# Shaping an antibody Fv against a Vibrio DUF2635 protein

The target, a DUF2635 domain-containing protein from Vibrio: MNKAKTANAPKTELILAPNKGLLVRHPDGKPLSKEGEKVKRTAYWVRRLKDKSVIELEKLPEKKAVEAKTPTEDAKA

The starting Fv: VH: EVKLEESGGGLVQPGGSMKLSCAASGFAMSILNFDWVRQSPEKGLEWVAEIKDMMNSFATNYAESVKGRFTISRDDSRSVVYLQMNNLKPEDTGIYYCTGADSMYWGQGTTLTVSS VL: DIVLTQSPASLAVSLGQRATISCRASESVELLNVDLMNWFQQKAGQPPKFLIYAASSLHSGVPARFSGSGSGTDFSLIIHPVEEDDTAVYFCQQVVKTPFTFGGGTKLEIK

Co-folded model of the target and the binder:
């Protein structure tokens, strides 16, 4: 019930990240976030999926504001 | 902001040639496909040609009615898309639009008239 | 080639009422579970204006009284409530495969 609707239903947005090693940009030239970014389901982005310039993510990676600056990365790296 | 601006239209005799230009300011050219679309009262809106992005090796496609006569090209270093039109026919008369990103962006158009 | 058939060719709608414009495709316009159907508005002397993409998604800045629906081969543009400013010709376009064909257009008048 919920899985079929959620998994296969048309969406207004896609969550996309560049495929490994590729520089991918919005039509206006801004870079697509390497961690992933919500974008609109335009033909531009659907074609980037078809040609494998981007990959679709199930959800945005969890970005904890605190974890982005954890002492572990600063102190131990 | 992004902008498309066509130029090069005018009056030409049947059998003649014309080259249209499309200045594409504000775009990161190499990642975008561009198209030419024309419009006439008789035929409405008609897709003419496509040139793909760098990842797709700038591959081109043409409407059957223009194959062998028209050539779409691009010069990304100058941010321009071109349409070379040879052996023009009266039925090629119309307003020619440059479009980008799967018709999301349109220029104002340039008018081609093919008439004796 | 994917043929797009719009109906009606023209319609007159009273101010504040609903306008419904149909576009039927000769084959599916779906790519990767997305219907690649665009809708445009064209006013006299102007280039087409991008309204709707992916059959039902509004382009930025387009009023909410415009909506798109449909899937597969049958699509509609709905304008409700219709306003004076909506007098124009409306076109559908598929962008799933070349040639990227257009519908023949529907002229909307406010009566």
């Amino acid at each position: 019930m919920n899985k079929a609707k959620t998994a296969n239903a048309p969406k207004t947005e896609l969550i996309l990240a560049p495929n490994k090693g590729l520089l991918v940009r919005h039509p206006d030239g801004k870079p697509l976030s390497k961690e992933g970014e919500k974008v609109k389901r335009t033909a531009y982005w659907v074609r980037r999926l078809k040609d494998k310039s981007v990959i679709e993510l199930e959800k945005l990676p969890e970005k904890k504001a605190v974890e982005a600056k954890t002492p572990t990365e600063d102190a131990k790296a | 902001e992004v902008k498309l601006e066509e130029s090069g239209g005018g009056l030409v005799q049947p059998g003649g040639s014309m080259k249209l230009s499309c200045a594409a300011s504000g775009f990161a050219m190499s990642i975008l496909n561009f198209d030419w679309v024309r419009q006439s009262p008789e035929k409405g809106l008609e897709w003419v040609a496509e040139i793909k992005d760098m990842m797709n090796s700038f591959a081109t496609n043409y409407a059957e009615s223009v194959k062998g006569r028209f050539t779409i090209s691009r010069d990304d270093s100058r941010s321009v898309v071109y349409l070379q039109m040879n052996n023009l026919k009266p039925e090629d008369t119309g307003i020619y639009y440059c479009t980008g990103a799967d018709s999301m962006y349109w220029g104002q158009g340039t008018t081609l008239t093919v008439s004796s | 080639d994917i043929v797009l058939t719009q109906s009606p060719a023209s319609l007159a709608v009273s101010l504040g009422q609903r306008a419904t414009i149909s576009c039927r495709a000769s084959e599916s316009v779906e790519l990767l579970n997305v219907d690649l159907m665009n809708w445009f508005q064209q006013k006299a002397g102007q280039p087409p204006k991008f309204l709707i993409y992916a059959a039902s998604s509004l382009h930025s800045g387009v009023p909410a009284r415009f909506s798109g629906s449909g899937s597969g081969t049958d699509f509609s543009l709905i304008i409700h409530p219709v306003e004076e400013d909506d007098t124009a010709v409306y076109f559908c376009q598929q962008v799933v495969k070349t040639p990227f064909t257009f519908g023949g257009g529907t002229k909307l008048e406010i009566k």

The site centred on a target helix running from A43 to D51, flanked by K40, R41 and T42, by S53, and by a loop spanning R25 to G29. Antibody residues carry the prefix VH or VL, target residues carry none, and numbering is sequential along each chain. All structures and binding outcomes here were predicted, not measured. Each variant was built on the running best and compared with it.

## The CDR3 loops and the light-chain flank

The first variant combined VL A54W with VL F100D. The alanine had rested against R41, while the phenylalanine had only grazed R47. The predicted effect was negative, and the complex could not be modelled reliably. Tryptophan may have been too large for the space beside R41, or the aspartate may have cost the Fv internal aromatic packing, but the two could not be separated.

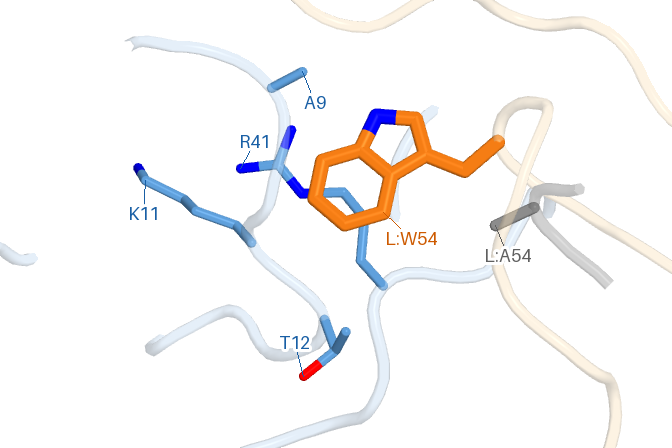
VL A54W near target A9, K11, T12 and R41, with the old side chain gray, the new one orange and the target's residues blue. The close-ups each come from a single predicted structure, whose polar contacts are dashed; only those that persist from model to model count as bonds in the text.

VH A101D altered a CDR-H3 residue that had no consistent contact with the target. Its predicted effect was positive, and it became the running best. The aspartate only brushed P27 and Y44, and neighbouring VH D102 lost a hydrogen bond to the Y44 backbone, so the contacts did not explain the gain. Extra negative charge may have suited this arginine-rich site.

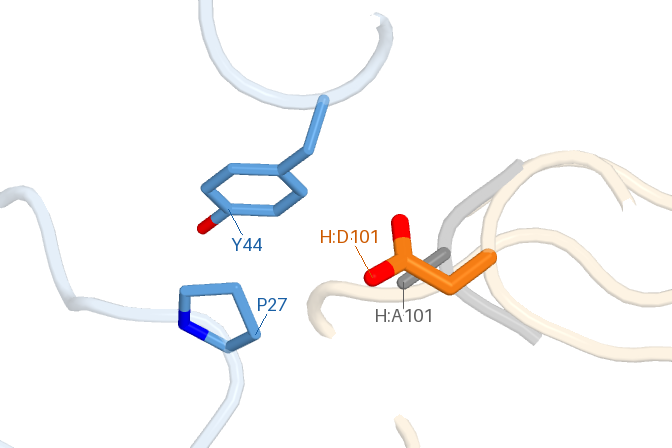
VH A101D with target P27 and Y44.

Next, VL V34E replaced a valine that lay against V46. Here the predicted effect was strongly negative, with no dependable binding mode. Although R41 was nearby, a long, charged side chain was probably a poor partner for the hydrophobic V46, since shielding a carboxylate from water is costly.

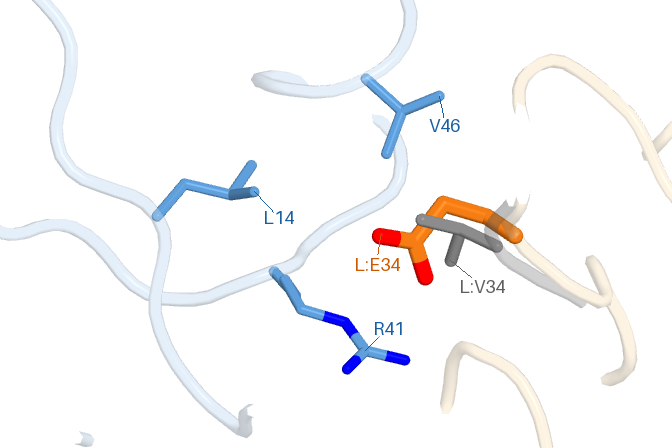
VL V34E, laid onto the earlier design's pose, with target L14, R41 and V46.

## CDR-H2 and the residues around R47 and R48

VH N56Y was paired with the reversion VH D101A. The asparagine had lightly touched R48 and D51, and the aspartate P27 and Y44. Together they had a negative predicted effect. The tyrosine merely skimmed R47, R48 and D51, the alanine made no steady contact, and VL L36 lost its packing against V46. Undoing the earlier gain could have been enough to explain this, leaving the tyrosine's own effect uncertain.

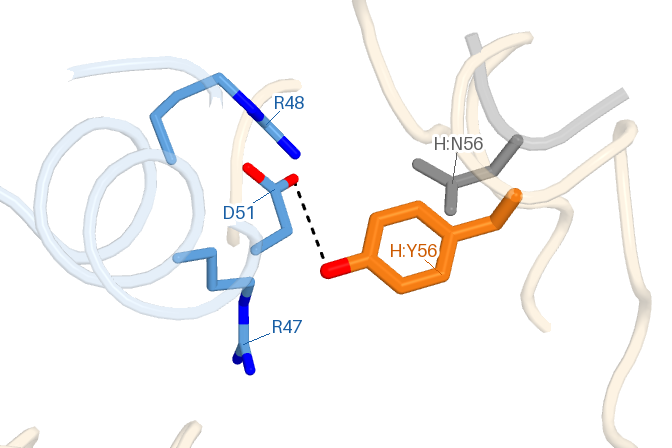
VH N56Y with target R47, R48 and D51.

Another variant joined VH D53T to VL Y53W. The aspartate had formed a salt bridge with R48, and the tyrosine, a framework residue, had lain along K40, R41 and T42. The predicted effect was sharply negative, and no convincing complex emerged. Threonine could not preserve the charge pair, and tryptophan may have fitted the tyrosine's place badly; either could have been responsible.

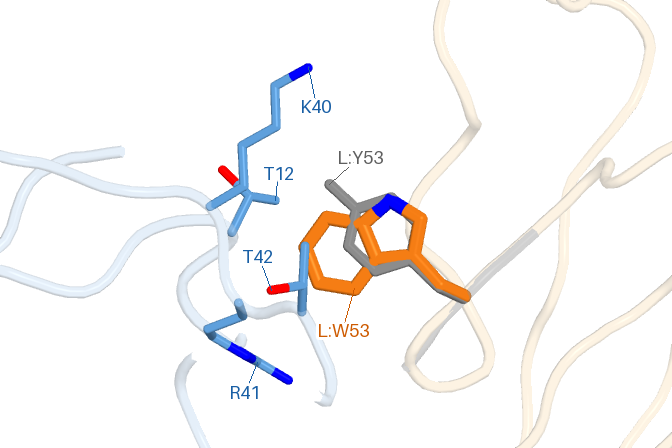
VL Y53W, laid onto the earlier design's pose, with target T12, K40, R41 and T42.

VL V95N changed a CDR-L3 residue whose backbone hydrogen-bonded to R47. The predicted effect was neutral, so the valine stayed. The bond survived, as was reasonable for one made by the main chain. VH D102 also gained packing against R47, and VL N33 a backbone hydrogen bond to R41, without any net benefit.

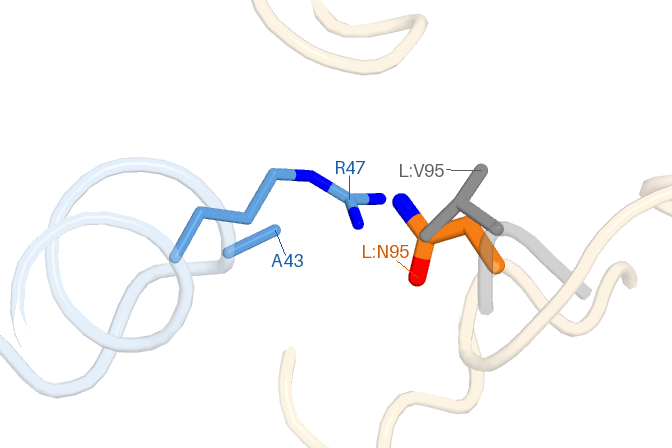
VL V95N with target A43 and R47.

## CDR-H1 and the P27–Y44 patch

VH L32 nestled against P27 and Y44, and VH L32Y put an aromatic ring in its place. This had a strongly negative predicted effect, leaving the Fv without a reliable placement. Aromatic rings often stack well with proline, but this spot probably needed the size and shape of leucine.

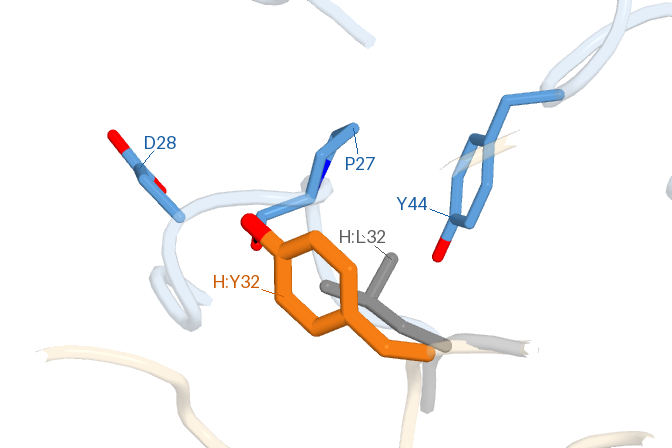
VH L32Y with target P27, D28 and Y44.

One position earlier, VH I31V shortened an isoleucine that, in the running best, contacted P27. The predicted effect was positive, and the substitution was carried forward. Valine reached R25 and Y44 as well as P27. Losing a carbon may have let the loop settle closer while keeping a branched hydrophobic side chain in the patch.

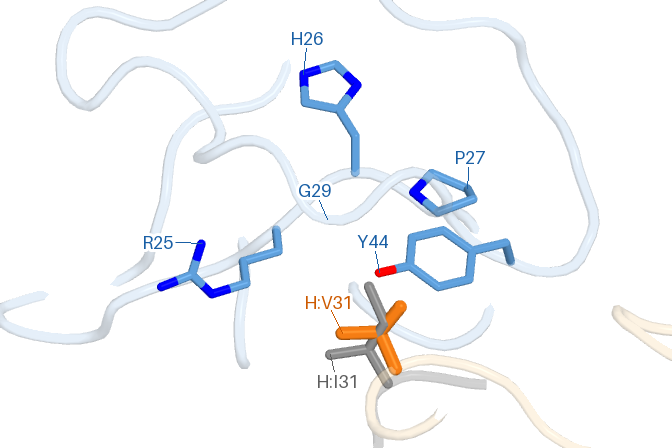
VH I31V with target R25, H26, P27, G29 and Y44.

VH N33G removed a side chain that had made only glancing contact with R47. With a neutral predicted effect, it was not kept. Glycine had no persistent target contact, suggesting that the asparagine had contributed little.

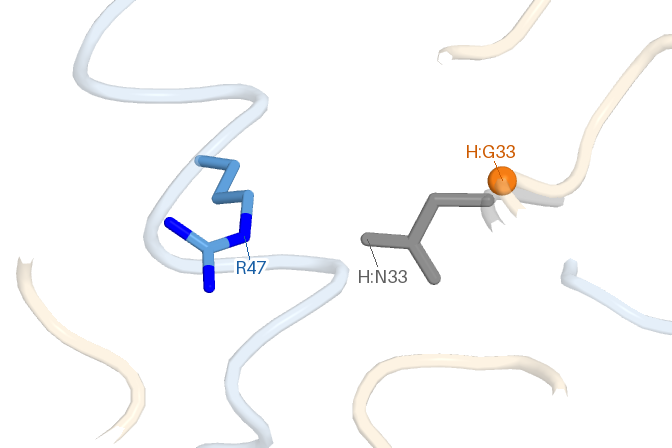
VH N33G with target R47.

VH L32P returned to the leucine lying against P27 and Y44. The predicted effect proved negative. Proline held neither contact, probably because it was too short, and it may also have constrained the loop. Taken with the tyrosine, this pointed to a need for both reach and fit.

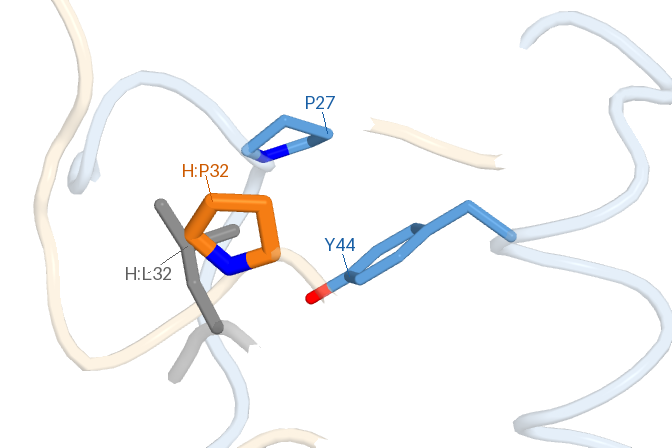
VH L32P with target P27 and Y44.

## The light chain from K40 to K50

VL V95I enlarged the valine whose backbone bonded to R47. The predicted effect was negligible, and the running best stood. Isoleucine kept the same hydrogen bond, as asparagine had, so side-chain identity appeared to matter little here.

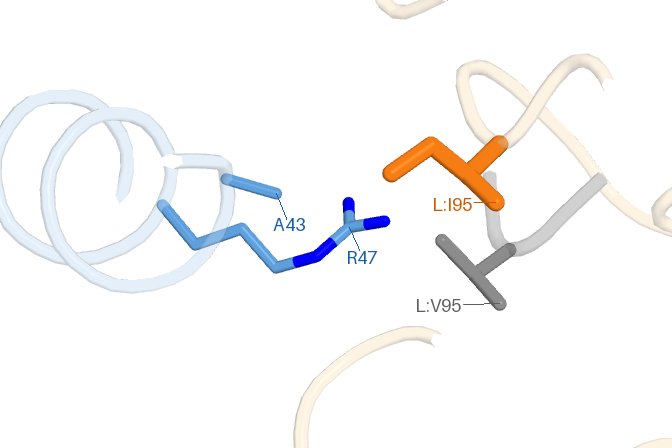
VL V95I with target A43 and R47.

VL Y53K swapped the tyrosine spanning K40, R41 and T42 for lysine. On its own, it produced a large negative predicted effect, and the binding mode became uncertain. The likely causes were the loss of a broad, flat packing surface and the arrival of a positive charge beside K40 and R41.

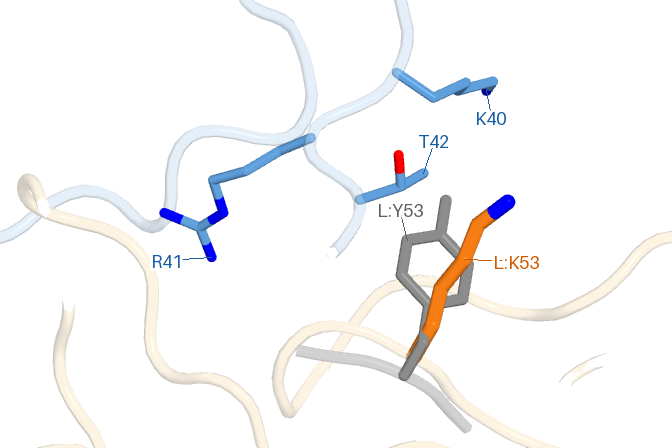
VL Y53K with target K40, R41 and T42.

In VL L36M, the leucine against A43 and V46 became methionine. The predicted effect was essentially nil, and leucine was retained. Methionine covered the same residues, while VH A28 gained a main-chain hydrogen bond with P27. A flexible hydrophobic side chain of similar size seemed to serve equally well.

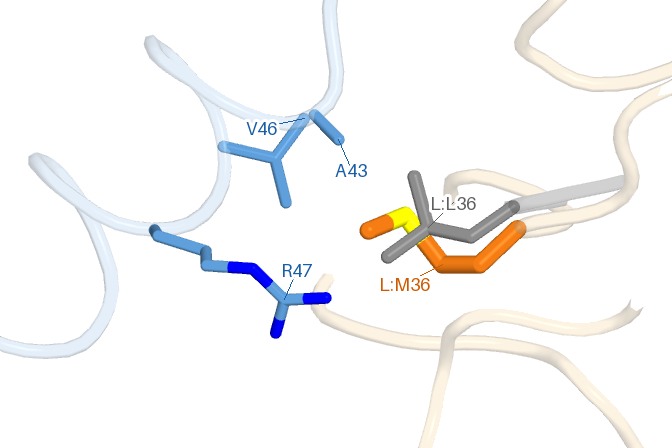
VL L36M with target A43, V46 and R47.

VL L31F replaced a leucine that leaned on V46 and K50. For this variant the predicted effect was heavily negative, with no trustworthy model of the complex. Phenylalanine kept the hydrophobic character, so its wider, rigid ring was the likelier problem against the helix.

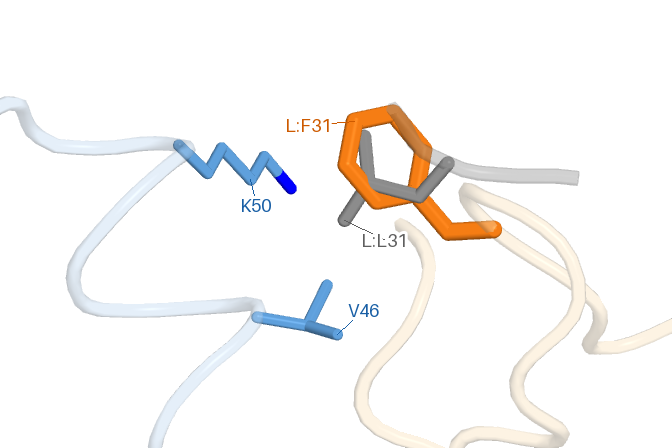
VL L31F with target V46 and K50.

## The heavy and light edges of the site

VH N56H and VL V34T came together. The asparagine had sat at the fringe of R48 and D51, and the valine had by then come to rest against both R41 and V46. Their joint predicted effect was positive, giving a new running best. Histidine settled against D51, while threonine kept the valine's contacts and added a hydrogen bond to R41. Unlike glutamate, threonine offered a polar group with valine's shape and no charge. Both changes plausibly helped, but neither was tested alone.

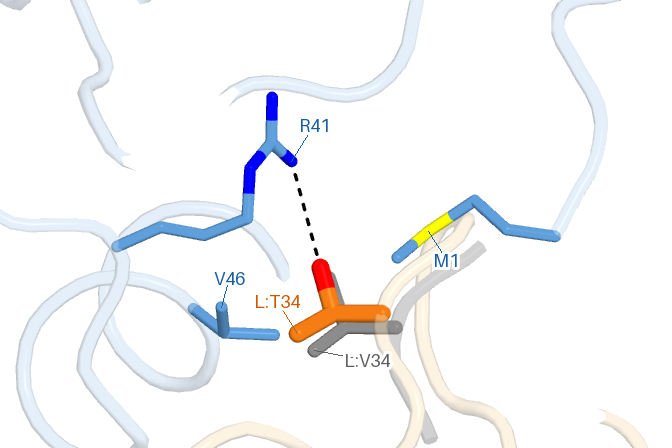
VL V34T with target M1, R41 and V46.

VH D101F was combined with VL Y53L. The aspartate had been just within reach of P27 and Y44, and the tyrosine had covered K40, R41 and T42. The predicted effect was strongly negative. Phenylalanine made fuller contact with P27 and Y44, and hydrogen bonds formed from VH A28 and VH D102 to the backbones of P27 and Y44, respectively. Leucine, however, retained only T42. The lost light-chain packing, the lost negative charge, or both may have outweighed the new contacts.

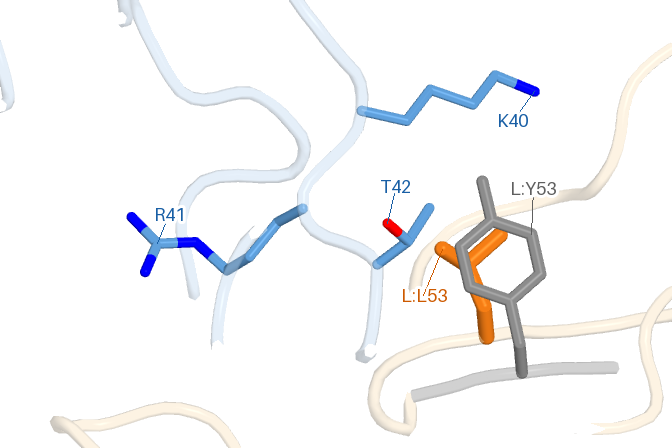
VL Y53L with target K40, R41 and T42.

## What this target wants from a binder

The best design overall carried VH I31V, VH N56H, VH A101D and VL V34T. It had a confidently modelled interface and was predicted to bind far better than the starting Fv.

Its sequence: VH: EVKLEESGGGLVQPGGSMKLSCAASGFAMSVLNFDWVRQSPEKGLEWVAEIKDMMHSFATNYAESVKGRFTISRDDSRSVVYLQMNNLKPEDTGIYYCTGDDSMYWGQGTTLTVSS VL: DIVLTQSPASLAVSLGQRATISCRASESVELLNTDLMNWFQQKAGQPPKFLIYAASSLHSGVPARFSGSGSGTDFSLIIHPVEEDDTAVYFCQQVVKTPFTFGGGTKLEIK

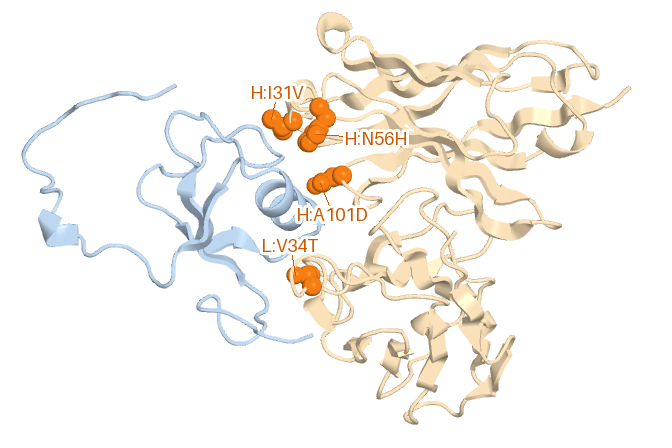
The whole final complex, with the target pale blue, the binder pale orange and the side chains that differ from the start as orange spheres.

The predictions favored aliphatic side chains of closely matched size on the hydrophobic patches: VH V31 and VH L32 against P27 and Y44, VL L31 and VL L32 around V46 and K50, and leucine or methionine at VL 36 against A43. They also favored keeping VL Y53 along K40, R41 and T42. Every variant that replaced it fared far worse, though only lysine was tested alone.

The arginines were met by acidic or polar partners. VH D53 paired with R48 and VH D102 with R47, and aspartate was preferred to alanine at VH 101. Threonine at VL 34, bonded to R41, and histidine at VH 56, against D51, were favored as a pair. VL 95, which bonded through its backbone, and VH 33 tolerated the changes tried.

The substitutions to avoid, by these predictions, were aromatic rings at VH 32 or VL 31, proline at VH 32, glutamate at VL 34 beside V46, and lysine at VL 53 beside K40 and R41.